# Side-chain swaps in a minibinder against Sorangium cellulosum internalin

The target was internalin from Sorangium cellulosum, possibly a single domain of it.

Target sequence: MEEEVVRARYRDRKIFEFWRTSHASLLFLKDLSDVEDLSFVNAKIEDASALSCLSTLKRLFLNGVRVSSGFGFLATLDQIEELHLLNLRGELVLPDLGGLGSLRRFRVWGCKRFSDASVLKGVRDLEEVELVDTALGPDDLLVLFEKASVKYIDSRFGTKRHNDAFSEYLVKFNKKQYRDP

Starting binder: MKRKLKLKEKGDKLFLYTDDGELLMTINLRSREDLYKVADLAEELKKDFDEDNVEEVKQTVFQIYFQINR

All structures and binding effects here came from computation, and none was measured.

## Y36Q+Y65Q

When introduced into this binder, Y36Q+Y65Q impaired predicted binding. In the binder's first helix, Y36 had packed against target W109, V132 and R156 and hydrogen-bonded to D154, while Y65 in the second helix had no stable contact. The variant could not be placed reliably on the target. Losing the Y36 ring was the likelier cause, though neither swap was tried alone. The starting design remained the reference.

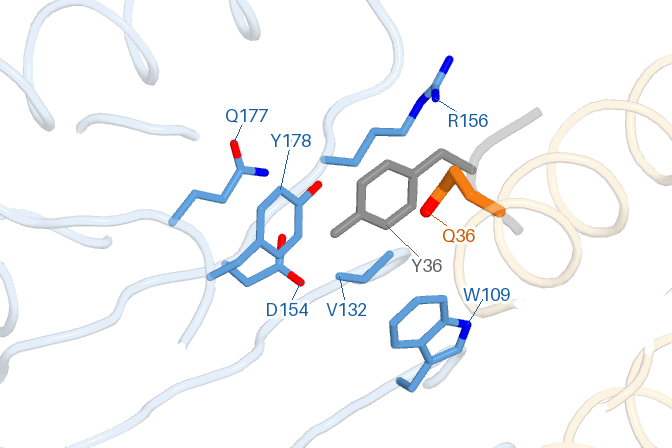
Y36Q near target W109, V132, D154 and R156, with the old side chain gray, the new one orange and target residues blue. In every panel, a dashed line is a polar contact in that particular model; the discussion ignores those that don't recur across predictions.

## A39M

For the binder in complex with the target, A39M was predicted to enhance affinity. The first-helix alanine had made no lasting contact, whereas methionine reached target V132, D133 and R156. Its long, flexible side chain probably filled unused space, outweighing the loss of a salt bridge between binder E43 and target K112. This became the reference.

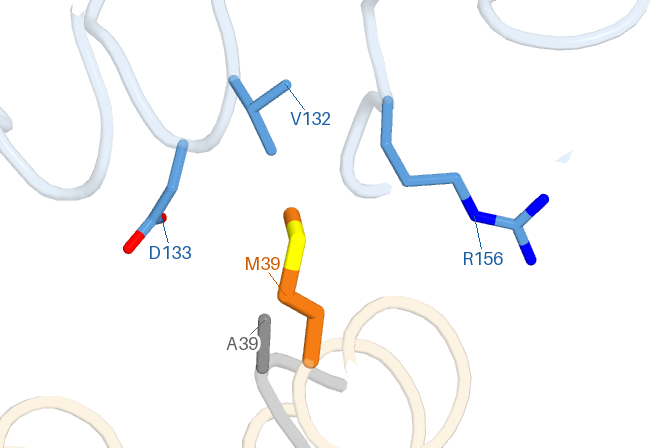
A39M with target V132, D133 and R156.

## E56I+Q67N

Predicted binding after E56I+Q67N was much stronger, and the binder shifted on the target. In its second helix, I56 grazed target R20 and N42, where glutamate had made no steady contact. Residue 67 traded packing on target W19 for a hydrogen bond to E17. Binder Q59 also gained a hydrogen bond to target N42, and M39 moved from target R156 onto W109. The gain may have come from this overall reseating and could not be assigned to either swap. Both were carried forward.

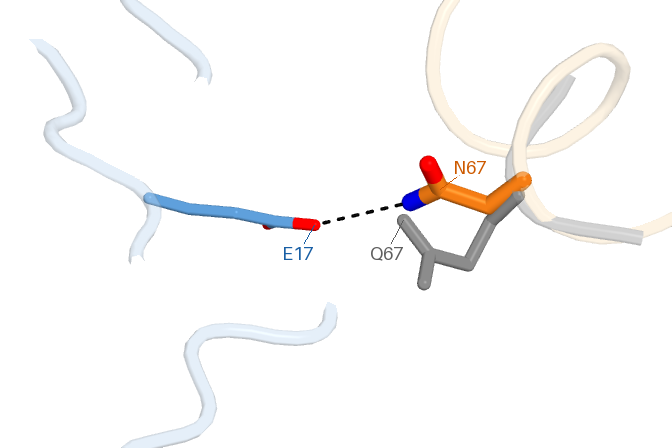
Q67N with target E17, the old binder overlaid on the new pose.

## Q59I

Let's talk about Q59I. It made little difference to predicted binding. Isoleucine gave up the hydrogen bond to target N42 but kept the backbone hydrogen bond to N63 and the packing on N63, G64 and N87. Fit seemed to matter more here than the amide. The reference kept Q59.

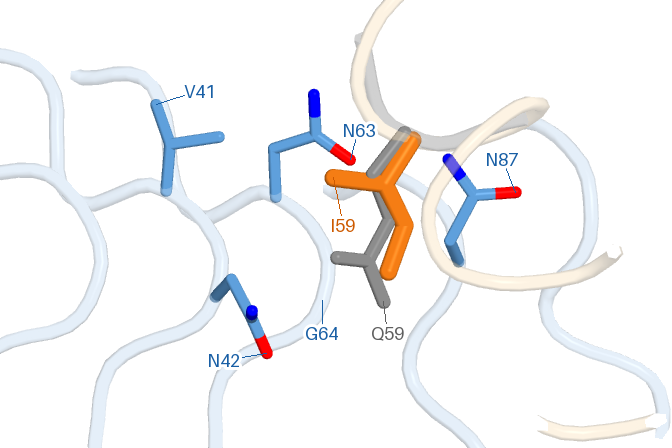
Q59I with target N42, N63, G64 and N87.

## R32E

Introducing R32E had essentially no effect on computed binding. This first-helix arginine had formed salt bridges with target E130 and D154, and glutamate put a like charge beside both. However, it still packed on target W109 and Y178 and removed a positive charge near R107. Perhaps the electrostatic changes offset each other, or packing mattered more. R32 stayed.

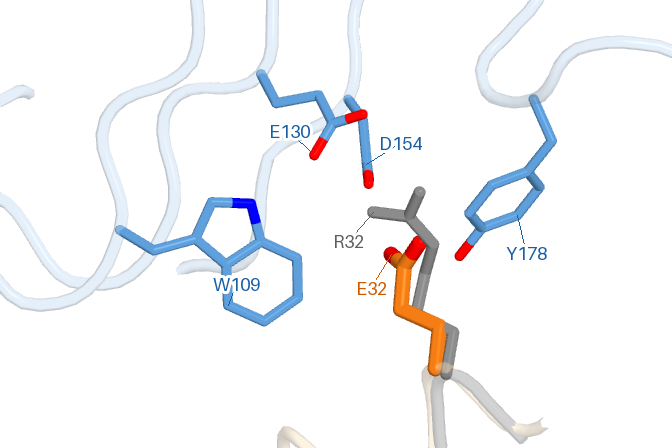
R32E with target W109, E130, D154 and Y178.

## K6F+I64T

In the modelled complex, K6F+I64T was affinity-neutral. Neither binder position, 6 in the first strand or 64 in the second helix, held a steady target contact before or after. The swaps were dropped.

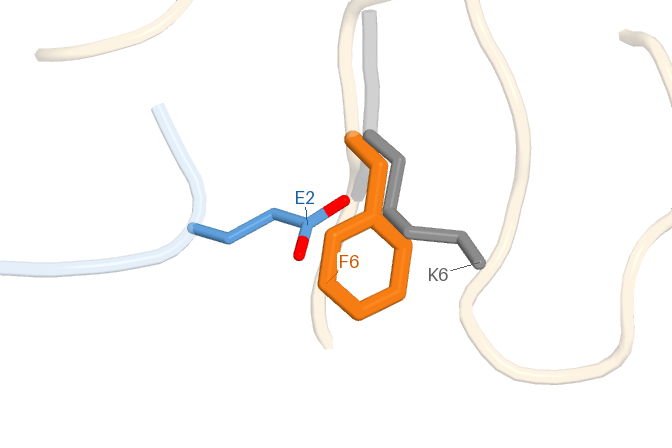
K6F with target E2.

## R32K

Predicted binding after R32K was about the same. Lysine preserved the salt bridges to target E130 and D154 and the packing on W109 and Y178, as expected of another long, positive side chain. The reference was unchanged.

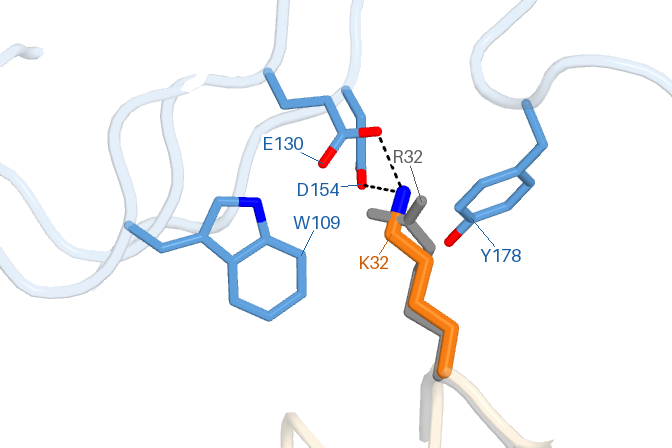
R32K with target W109, E130, D154 and Y178.

## Q63I

Next came Q63I, which badly hurt predicted binding. Binder Q63, in the second helix, had packed on target W19 and V41 and hydrogen-bonded to S39 and N63. Isoleucine made only a backbone hydrogen bond to target N63 and a contact with N87. The pose shifted, pulling binder M39 off target W109 and breaking binder Q59's hydrogen bonds. A short, branched, nonpolar side chain apparently could not hold this site, so Q63 was retained.

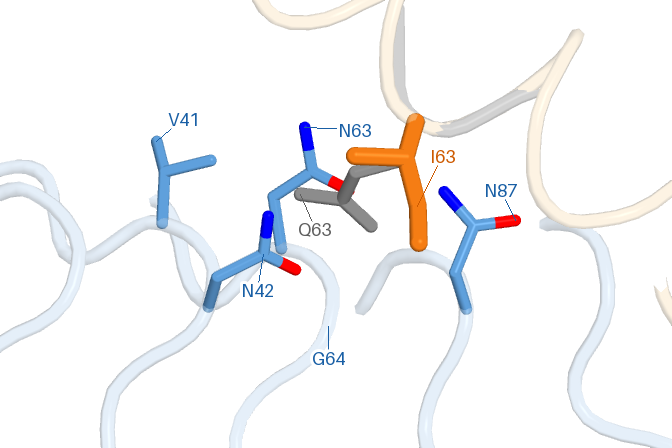
Q63I with target V41, N42, N63 and N87, the old binder overlaid on the new pose.

## Q63M+F66M

When put into the reference, Q63M+F66M impaired modelled binding. Binder M63 still packed on target W19 and V41 and added F61, but lost the hydrogen bonds to S39 and N63. Binder M66 kept the phenylalanine's contacts with target L86, R107 and W109 and also touched F61. The extra packing presumably failed to make up for the missing hydrogen bonds, the missing ring, or both. Neither swap was kept.

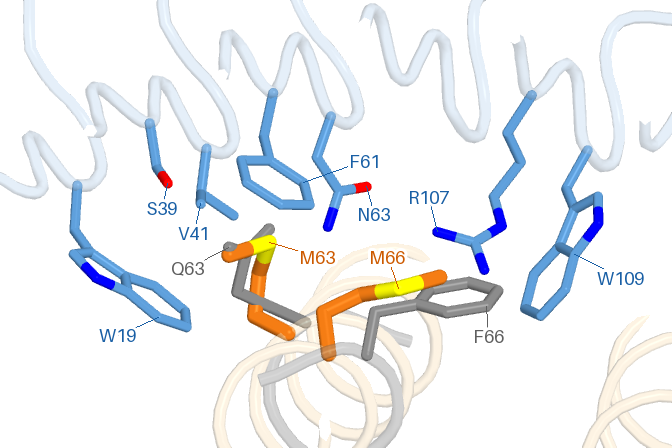
Q63M+F66M with target W19, S39, V41, F61, N63, R107 and W109.

## N53L

For the complex, N53L was predicted to be a neutral change. Neither side chain at this second-helix position engaged the target consistently. A salt bridge appeared between binder D52 and target R89 without evident benefit, and N53 stayed.

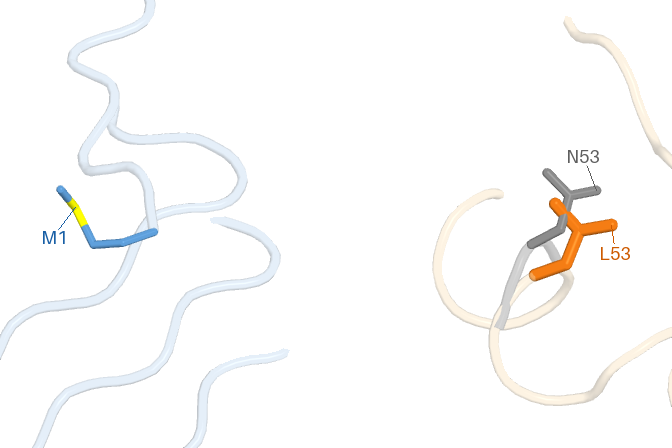
N53L with target M1.

## E9Q+I56N

Computed binding after E9Q+I56N was roughly unchanged. Binder position 9, in the first strand, stayed out of contact. Binder N56 hydrogen-bonded to target N42 while binder Q59 lost its bond to that residue, which looked like an even exchange. Position 56 evidently did not need to be hydrophobic. The reference stood.

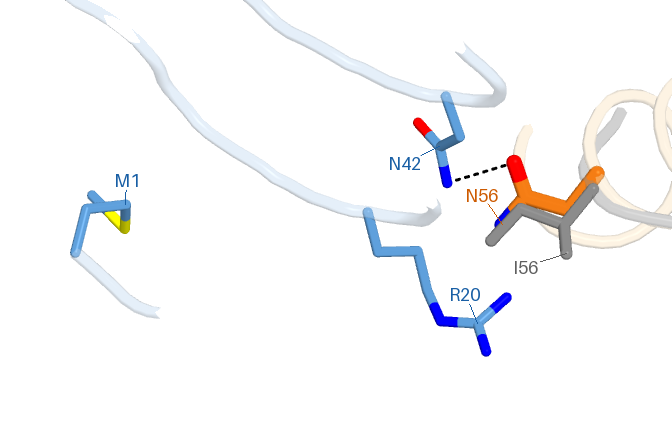
I56N with target M1, R20 and N42.

## M39H+T60V

Consider M39H+T60V, which hurt predicted binding. Binder H39 hydrogen-bonded to target D133 but lacked methionine's contact with W109. In the second helix, V60 packed on target W19 just as threonine had. That pointed to the lost W109 packing, although losing the threonine hydroxyl could also have contributed. Both swaps were discarded.

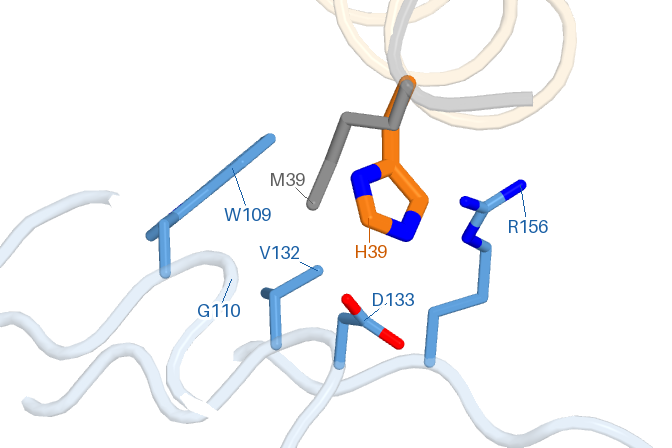
M39H with target W109, V132, D133 and R156.

## F62N

When introduced alone, F62N had no appreciable effect on predicted binding. The second-helix phenylalanine had packed on target N87 and W109, whereas asparagine hydrogen-bonded to N87. Binder M39 also lost contact with target D133. The new bond may have compensated for the lost packing. F62 remained in the reference.

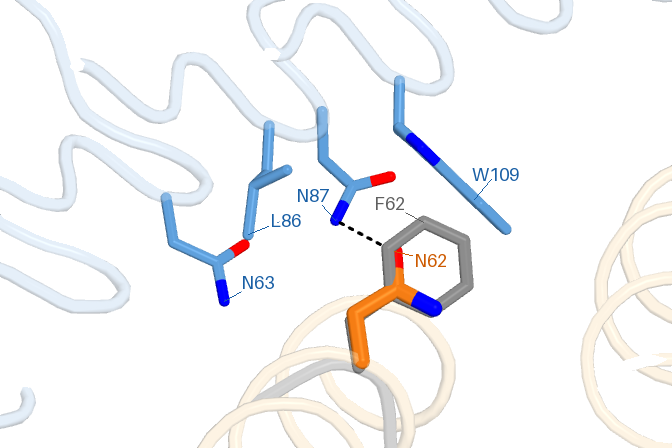
F62N with target N63, L86, N87 and W109.

## K8R

The K8R variant was affinity-neutral in the model. It conserved the charge at a position in the binder's first strand that had no persistent target contact either way, and it was not adopted.

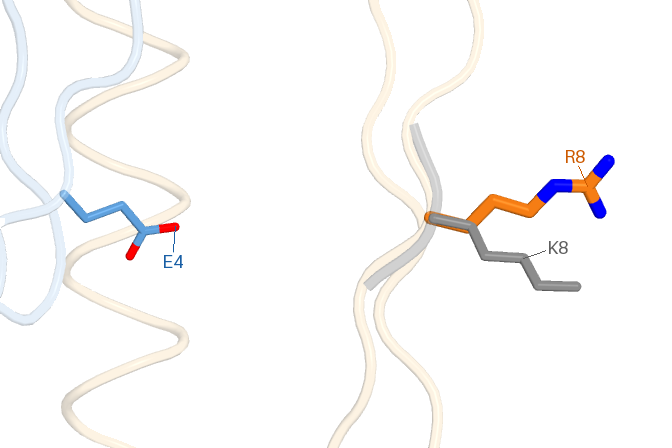
K8R with target E4.

## R32K+Q63H

Binding after R32K+Q63H was predicted to be about the same. Binder K32 again kept its salt bridges. Binder H63 preserved the packing on target W19 and V41 and hydrogen-bonded to E17 instead of S39 and N63, while binder N67 lost its own bond to E17. This suggested that position 63 needed packing plus a side-chain hydrogen bond, with some freedom in the partner. The reference did not change.

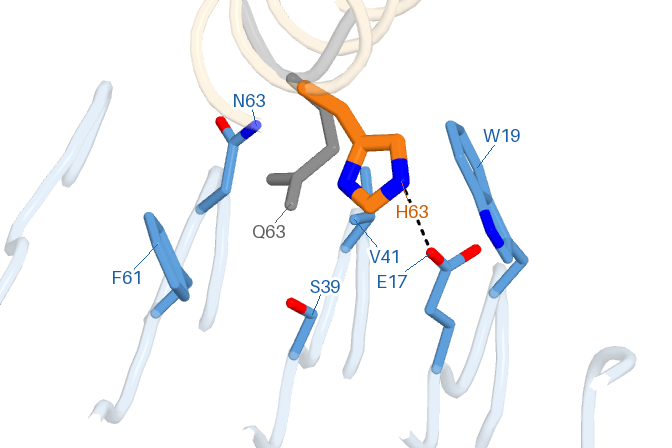
Q63H with target E17, W19, S39, V41 and N63.

## E9R+N67K

Let's talk about E9R+N67K. It helped predicted binding. Binder N67 had hydrogen-bonded to target E17, but the longer, positive lysine formed salt bridges with both E17 and D37 and packed on F61. Binder D52 also paired with target R89. Since position 9 still made no steady contact, K67 was the likelier contributor, though it was not tested alone. The pair entered the reference.

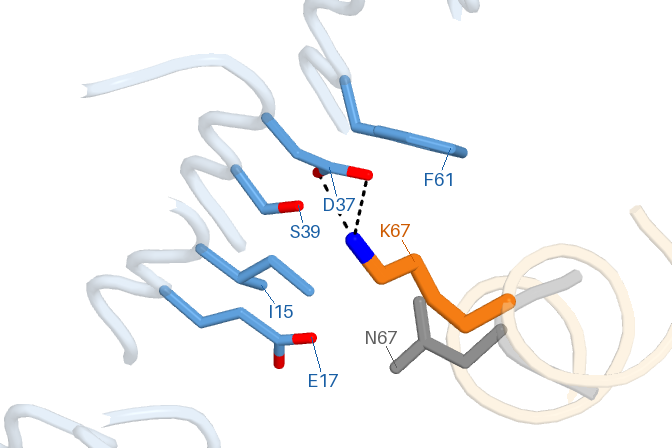
N67K with target I15, E17, D37 and F61.

## I56E+Q59I

Introducing I56E+Q59I severely impaired predicted binding. Binder I56 had brushed target N42, and binder Q59 had hydrogen-bonded to N42 and packed on N63, G64 and N87. The variant had no dependable bound arrangement, leaving no new contacts to explain the drop. Q59I had been tolerated earlier, which cast suspicion on the glutamate. Yet the starting design had bound in the model with E56, so the combination may have been the problem. Neither swap was kept.

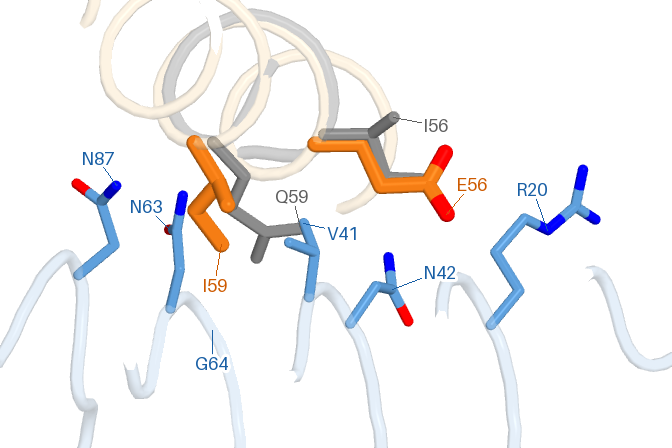
I56E+Q59I with target R20, N42, N63, G64 and N87, the variant overlaid on the earlier design's pose.

## What this target wants from a binder

The best design was the E9R+N67K variant, which differed from the start by E9R+A39M+E56I+Q67K. Its interface was confidently modelled and its predicted binding was far stronger than the start's.

Final binder: MKRKLKLKRKGDKLFLYTDDGELLMTINLRSREDLYKVMDLAEELKKDFDEDNVEIVKQTVFQIYFKINR

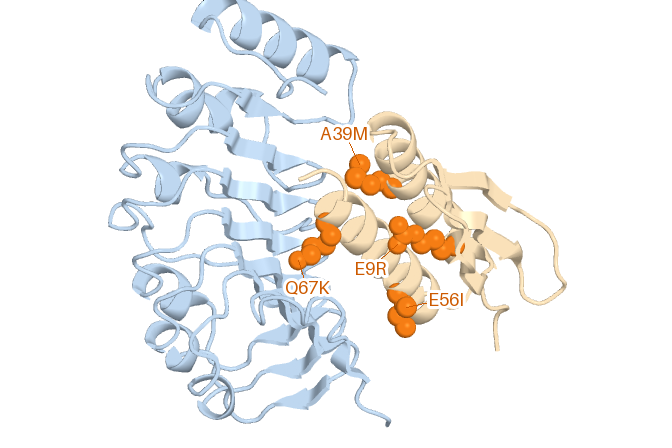
The final complex, with the target pale blue, the binder pale orange and side chains that differ from the start as orange spheres.

The predictions favored large, mostly nonpolar side chains around target W109 and V132, supplied by binder Y36 and M39, with L35 and F66 also against W109. At binder position 63 they favored glutamine or histidine, which could both pack on target W19 and V41 and make a hydrogen bond. At binder 67 they pointed to lysine, reaching the acidic target pair E17 and D37.

The model was more permissive at binder positions 32, 59 and 62, and the strand swaps made no steady contacts. It accepted isoleucine or asparagine at binder 56. It disfavored isoleucine at binder 63 most clearly, along with glutamate at 56 beside isoleucine at 59. On the weaker evidence of paired swaps, it also argued against removing the Y36 ring, putting histidine at 39, or using methionine at both 63 and 66.